Our target is a cupin domain-containing protein from Nitrobacteraceae.

Target sequence: MSVVRDNAEPLAIVFEDDGLVPNNILPFLVYQAAVKLDSRQPEETIERLFEANGWGGTWRNGVFDYLHYHATVHEVLGVARGSARVRFGGDHGQELEIKAGDVAILPAGTGHQRIKASADFCVIGAYPPGAKMEVTRATPENHAKALKTIPNVARPPADPVTGKNGALMPLWR

Starting minibinder: RALEDFLKNKQNRIVLKRISRYLFLRRFKKPGYEYLFEYAFEEFLEKLRKKEKKFTLAEVIEDFYDHLDEIEEVLKKNFR

Predicted structure:
């Protein structure tokens, strides 16, 4: 039995480059309530799902409370516990409430910062193969460098939620 | 009707057009071709209007990607 709900379809949101946060031509993707979490081991449910779809280097943590992005990698965040309000796309982006069972998929350059979170908020983060993660603050110097790096970040091998035939594949073609 | 329902969602329209333009320009790297995208995109939408099924954003973008070969032939015949 799949841990992903039948017919899971992501919301797609495009964030424009705002001069400090580059964002990406590729859309930010959010699967709402897509993962059927094991009540005893929700973190492992998400880790296994991401790894089965080729996204690795997993970690368990929150989301930093300051604006940042990753210019060198695409990132997936799966919510294992609790909830948070997170601003995606920089100051002109969008605040979203994310909660256990949700999965956010951030193309390289996507600004994000946590605004508020429940005490038990826990996300699983993961990256495509060969990723070298870094944390980049939104400055003009970093923006200029990121514009040269972001186009070269390789597409992932599969949608981290729905697999090789998942919606990410055409959406990030 | 199904395509019009799909396009009533503003985010579907924005994302579809943005990604389709990106794929078009990536495929056809010629000066001036950016002006042909609107023509090609409208031709594509007319073909979708004949279909009577529900659409997801991912399916429509995949259909556009697959349509690029047909677009190339139309452009060669009419525009160079």
């Amino acid at each position: 039995m799949s841990v992903v709900r039948d017919n899971a379809e992501p919301l797609a949101i495009v964030f424009e480059d705002d001069g400090l946060v580059p964002n990406n031509i590729l859309p930010f993707l959010v699967y709402q309530a897509a993962v059927k979490l094991d009540s005893r081991q929700p973190e492992e449910t998400i880790e296994r799902l991401f790894e089965a779809n080729g996204w690795g280097g997993t970690w368990r943590n929150g989301v930093f409370d300051y604006l940042h992005y990753h210019a060198t990698v695409h990132e997936v965040l799966g919510v294992a516990r609790g909830s948070a309000r997170v601003r995606f796309g920089g100051d002109h982006g969008q605040e979203l409430e994310i909660k256990a069972g949700d999965v956010a998929i951030l193309p390289a350059g996507t600004g994000h910062q946590r605004i508020k979170a429940s005490a038990d908020f826990c996300v699983i983060g993961a990256y495509p193969p060969g990723a070298k993660m870094e944390v980049t603050r939104a400055t003009p110097e970093n923006h200029a460098k990121a514009l040269k790096t972001i186009p070269n970040v390789a597409r992932p091998p599969a949608d981290p939620v729905t697999g090789k035939n998942g919606a990410l594949m055409p959406l990030w073609r | 009707r199904a395509l019009e329902d799909f396009l009533k969602n503003k985010q579907n329209r924005i994302v579809l057009k943005r990604i389709s333009r990106y794929l078009f320009l990536r495929r056809f790297k010629k000066p001036g071709y950016e002006y042909l995208f609107e023509y090609a995109f409208e031709e594509f939408l007319e073909k979708l209007r004949k279909k009577e099924k529900k659409f997801t954003l991912a399916e429509v973008i995949e259909d556009f990607y697959d349509h690029l070969d047909e677009i190339e032939e139309v452009l060669k015949k009419n525009f160079r």

Every structure and outcome here is a computer prediction, with nothing measured in a lab.

## Position 59

We begin with E59S, in the binder's fourth helix, where Glu59 makes no lasting contact with the target. Predicted affinity rises, and this mutant becomes our baseline, the design we build on. Ser59 makes no lasting contact either, so the contacts don't explain the gain.

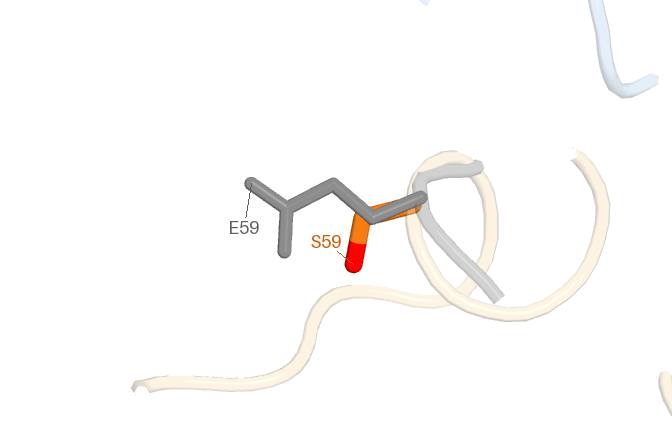
Here is E59S, with the old side chain gray and the new one orange; target residues, blue in other close-ups, are too distant to draw. Throughout, dashed lines are the polar contacts of just the one model drawn; the discussion ignores those that don't recur across predictions.

## Positions 17 and 18

In the second helix, we pair K17W with R18H. Lys17 has no regular partner, while Arg18 lies against the target's Val14 and Ile25 and forms a salt bridge with its Glu16. Predicted binding is about the same, so the baseline stays. Trp17 finds no partner and His18 only grazes Glu16, suggesting that the salt bridge is dispensable.

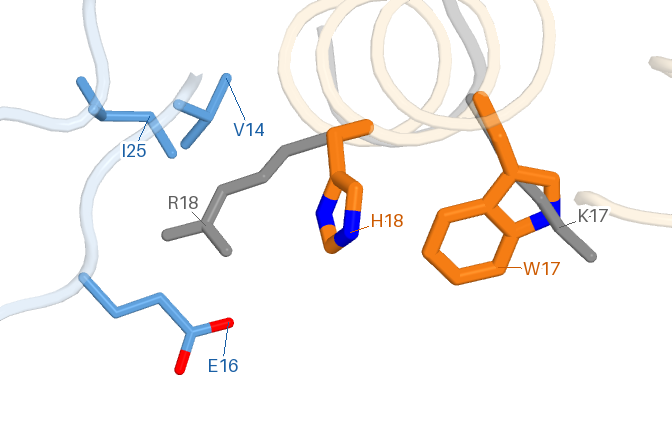
R18H and K17W appear with target Val14, Glu16 and Ile25.

## Position 57

L57F enlarges a fourth-helix leucine that rests on the target's Leu171. Predicted affinity falls sharply, and we keep leucine. The mutant cannot be placed reliably on the target; perhaps a rigid ring doesn't fit where the smaller leucine does.

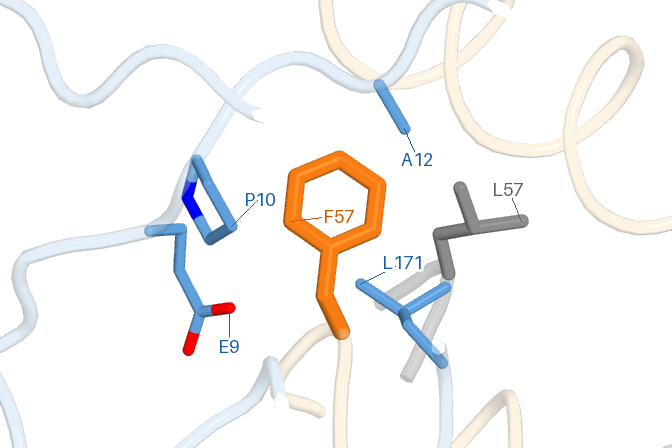
L57F is shown with target Glu9, Pro10, Ala12 and Leu171.

## Positions 18 and 19

R18H returns with I19R, replacing the salt-bridging arginine and an isoleucine that touches the target's Pro27. This mutant ranks higher, and both substitutions carry forward.

His18 now sits against the target's Val14 and Ile25. Arg19 keeps the Pro27 contact and hydrogen-bonds to the target backbone at Ile25 and Leu171, despite the positive charge of the target's Arg155 nearby. Those bonds may explain the gain, but His18 also sits differently than before, so we can't credit either substitution alone.

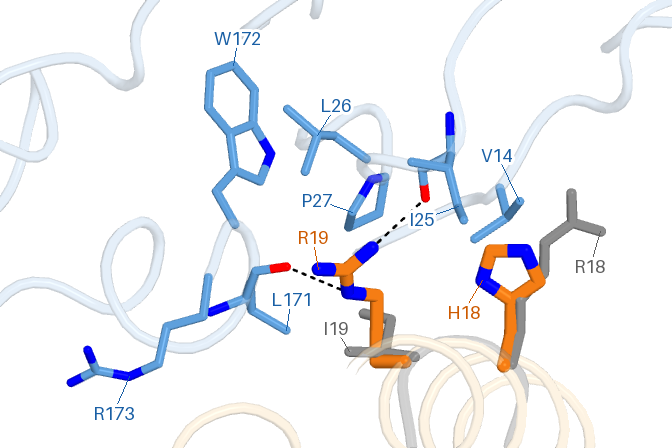
I19R and R18H appear with target Val14, Ile25, Pro27 and Leu171.

## Positions 23, 26 and 65

L23I, R26F and Y65W surround the target's last residue, Arg173. Leu23 and Tyr65 lean on it, and Arg26 hydrogen-bonds to its backbone while lying near the target's Arg155. Predicted binding is far weaker, so the baseline holds. No trustworthy arrangement emerges. Phenylalanine cannot supply arginine's hydrogen bond, though any of the three could be responsible.

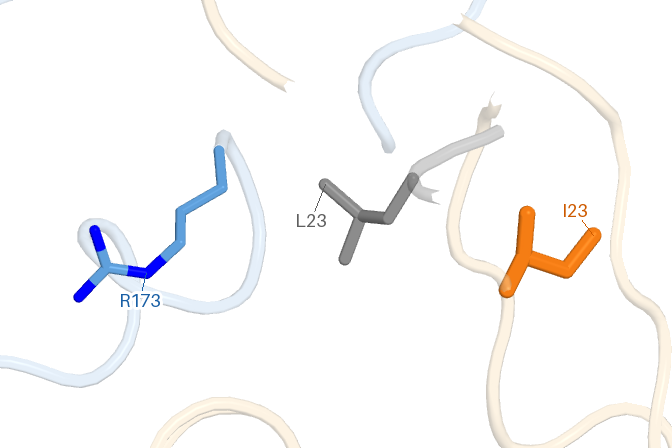
L23I is overlaid on the baseline pose beside target Arg173.

## Position 23

Now take L23Y alone, at the same leucine beside the target's Arg173. Predicted affinity is higher, and tyrosine joins the baseline.

Tyr23 still leans on Arg173 and adds hydrogen bonds to the target backbone at Pro170 and Arg173. Its ring probably preserves the packing while its hydroxyl reaches polar groups that leucine cannot use. Elsewhere, the binder's Ile61 gains the target's Leu171, Val15 and Ala58 lose touch with target Val14 and Pro170 respectively, and Arg19 is no longer close to target Arg155.

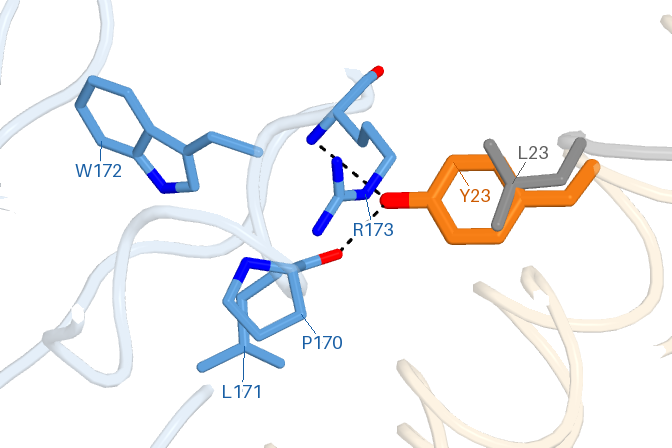
L23Y is shown with target Pro170, Leu171, Trp172 and Arg173.

## Positions 56, 61 and 65

Next come T56D, I61W and Y65E. Thr56, in a loop, touches target Glu9; Ile61 covers target Pro170 and Leu171; Tyr65 meets target Arg173. The mutant ranks far lower and is set aside. With no dependable structure, we can only suspect that tryptophan crowds the interface or that Glu9 repels aspartate.

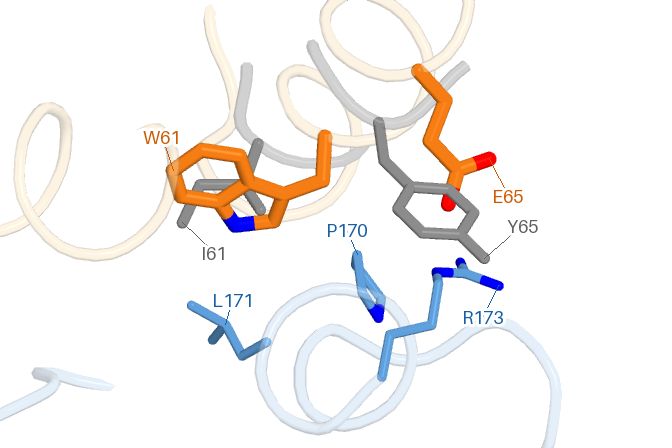
I61W and Y65E are overlaid on the baseline pose with target Pro170, Leu171 and Arg173.

## Positions 19, 56 and 61

R19N, T56P and I61F replace the arginine bonded to target Ile25 and Leu171, the threonine beside target Glu9, and the isoleucine on target Pro170 and Leu171. Predicted affinity falls steeply, and we keep none of them. The binder's placement is uncertain. Asparagine may be too short, proline may distort the loop, or phenylalanine may be too bulky.

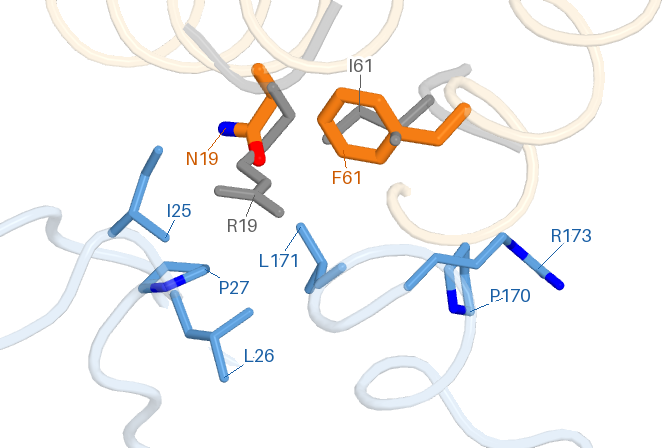
R19N and I61F are laid onto the baseline pose near target Ile25, Pro27, Pro170 and Leu171.

## Positions 11, 19 and 61

Consider Q11E, R19E and I61V. Gln11 hydrogen-bonds to the target backbone at Ala12, while Arg19 and Ile61 hold the contacts just described. Predicted binding is much weaker, leaving the baseline unchanged. There is no convincing complex to inspect, but glutamate cannot donate hydrogen bonds to backbone carbonyls, and valine offers less packing surface.

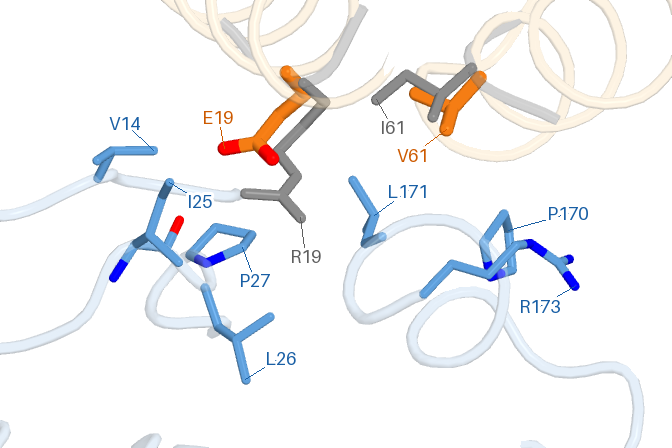
R19E and I61V are laid onto the baseline pose near target Ile25, Pro27, Pro170 and Leu171.

## Position 54

K54L changes a loop lysine with no persistent target contact. Predicted affinity is essentially unchanged, and we retain lysine. Leu54 also stays unengaged, which probably explains the indifference.

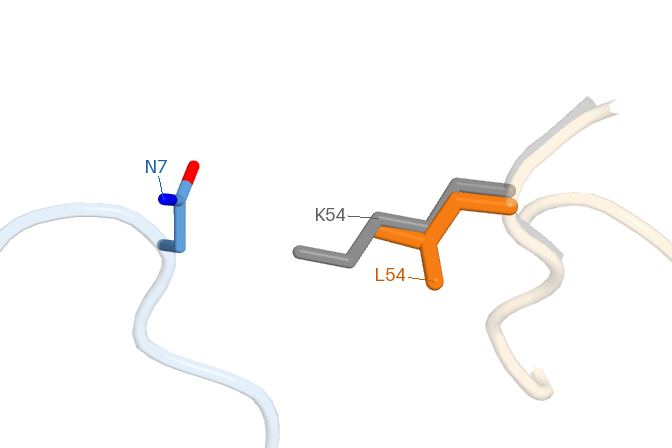
K54L appears with target Asn7.

## Positions 19, 22 and 62

This mutant combines R19L, Y22F and E62A. Arg19 has its backbone bonds and touches target Pro27, and Tyr22 rests on target Ile25. Glu62 meets target Pro170 and forms a salt bridge with target Arg173. Predicted binding is stronger, and all three enter the baseline.

Leu19 nestles against the target's Pro27 and Leu171, Phe22 keeps Ile25, and Ala62 keeps Pro170. The binder's Val15 regains target Val14, and His18 adds a hydrogen bond to the Ile25 backbone. Nonpolar side chains may suit this hydrophobic patch because they shed water more cheaply than charged ones, although we can't separate their contributions.

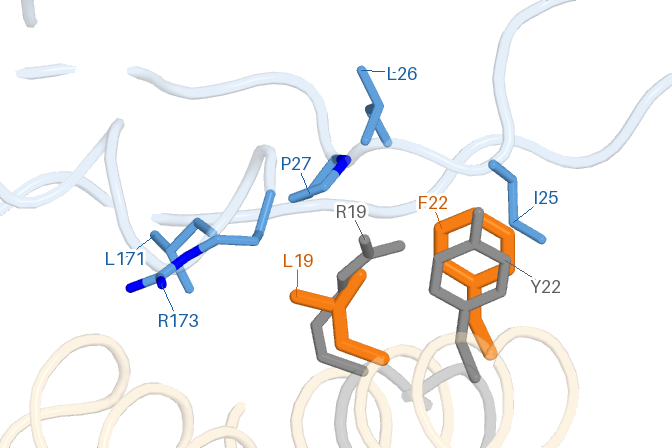
R19L and Y22F are shown with target Ile25, Pro27, Leu171 and Arg173.

## Positions 15, 26 and 58

With V15L, R26A and A58M, we change the valine on target Ala12 and Val14, the arginine bonded to target Arg173, and the alanine against target Ala167. Predicted affinity is far lower, so the baseline stands. The model settles on no clear arrangement. The larger side chains may overfill snug sites, or the missing arginine may matter.

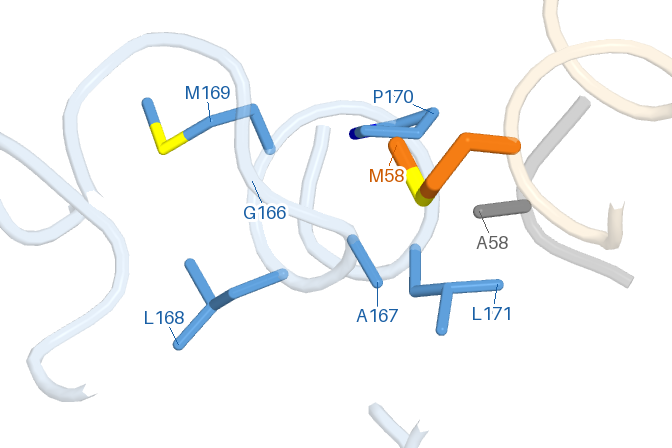
A58M is overlaid on the baseline pose beside target Gly166 through Leu171.

## Positions 26 and 62

R26Q and A62L alter that same arginine, on target Arg173, and the alanine touching target Pro170. The pair ranks much lower and is dropped.

Gln26 has no stable partner, while Leu62 still touches Pro170. The binder's Tyr65 gains a hydrogen bond to the Pro170 backbone, but Tyr23 loses its bonds to target Pro170 and Leu171, and Ile61 slips off Leu171. Either losing the arginine or adding bulk at position 62 could unsettle this region.

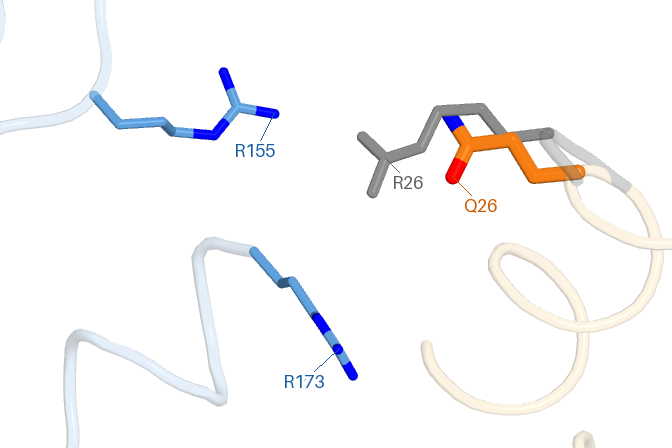
R26Q appears with target Arg155 and Arg173.

## Position 18

H18P replaces the histidine that lies on target Val14 and Ile25 and bonds to the latter's backbone. Predicted affinity falls a long way, and histidine stays. Pro18 makes no lasting contact, and the binder's Val15, Leu19 and Tyr23 lose interactions with target Val14, Leu171 and Pro170 respectively. Proline lacks the backbone hydrogen a helix relies on, so it probably distorts the second helix.

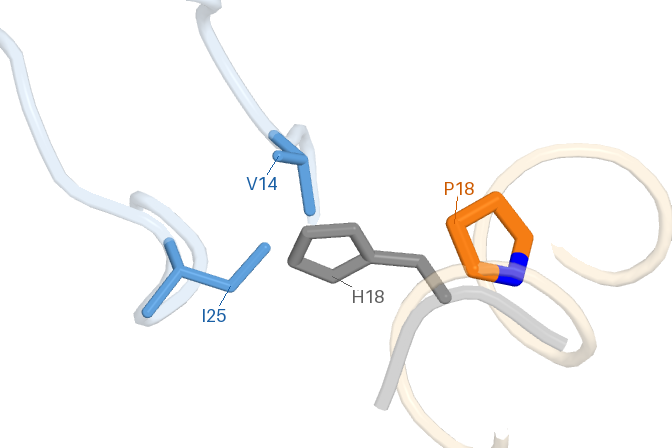
H18P is shown with target Val14 and Ile25.

## Position 61

I61L swaps the isoleucine on target Pro170 and Leu171 for its isomer. Predicted binding is far weaker, so we keep isoleucine. Leu61 holds Leu171 but loses Pro170, as does the binder's Ala62, while its Leu19 and Tyr23 lose interactions with Leu171. Since size is unchanged, where the side chain branches seems to matter.

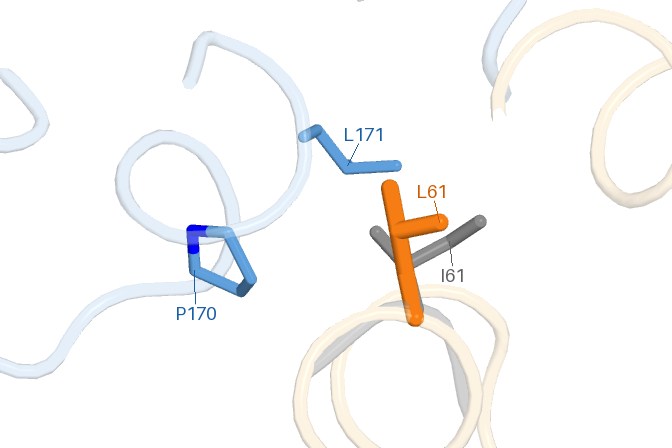
I61L appears with target Pro170 and Leu171.

## Positions 22, 26 and 56

F22M, R26W and T56I change residues that contact the target's Ile25, Arg173 and Glu9 respectively. The mutant ranks far lower and is discarded. Its placement is too uncertain to read contacts from. Losing Arg26 is again plausible as a cause, but that change is never tested alone.

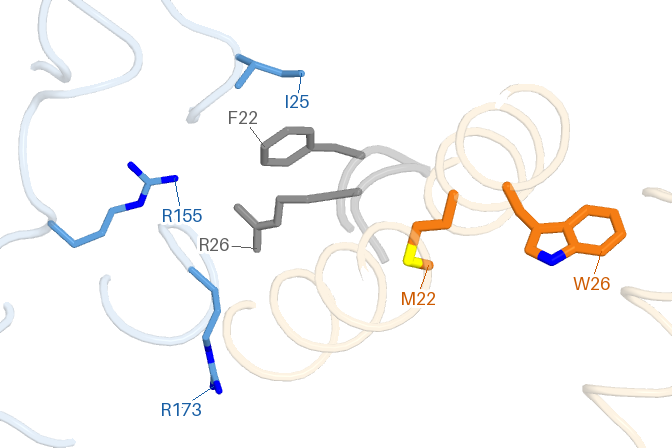
R26W and F22M are overlaid on the baseline pose with target Ile25, Arg155 and Arg173.

## What the predictions favor

The best design carries E59S, R18H, L23Y, Y22F, E62A and, by way of arginine, I19L. Its predicted affinity is far higher than the starting design's, and its interface is modelled with confidence.

Final sequence: RALEDFLKNKQNRIVLKHLSRFYFLRRFKKPGYEYLFEYAFEEFLEKLRKKEKKFTLASVIADFYDHLDEIEEVLKKNFR

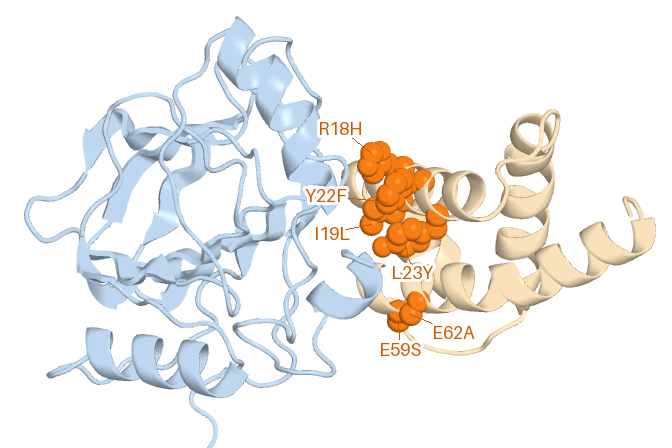
The whole complex shows the target in pale blue, the binder in pale orange, and side chains changed from the start as orange spheres.

So what does this target want? The predictions favor two helices covering its hydrophobic surface. On the binder's second helix, Val15, His18, Leu19 and Phe22 supply mostly nonpolar packing around target Val14, Ile25 and Pro27. On the fourth, aliphatic Leu57 and branched Ile61 fit the target's Pro170 and Leu171 patch, with small alanines at 58 and 62.

They also favor side chains that hydrogen-bond to the target backbone. Tyr23 is the clearest case, with Gln11, His18 and Arg26 making similar bonds, whereas the salt bridges from positions 18 and 62 appear expendable.

The predictions argue against proline at 18, phenylalanine at 57 and even leucine at 61. Less certainly, since the evidence comes from combined substitutions, they discourage replacing Arg26, putting asparagine or glutamate at 19, and adding bulky hydrophobic residues at 58 or 62.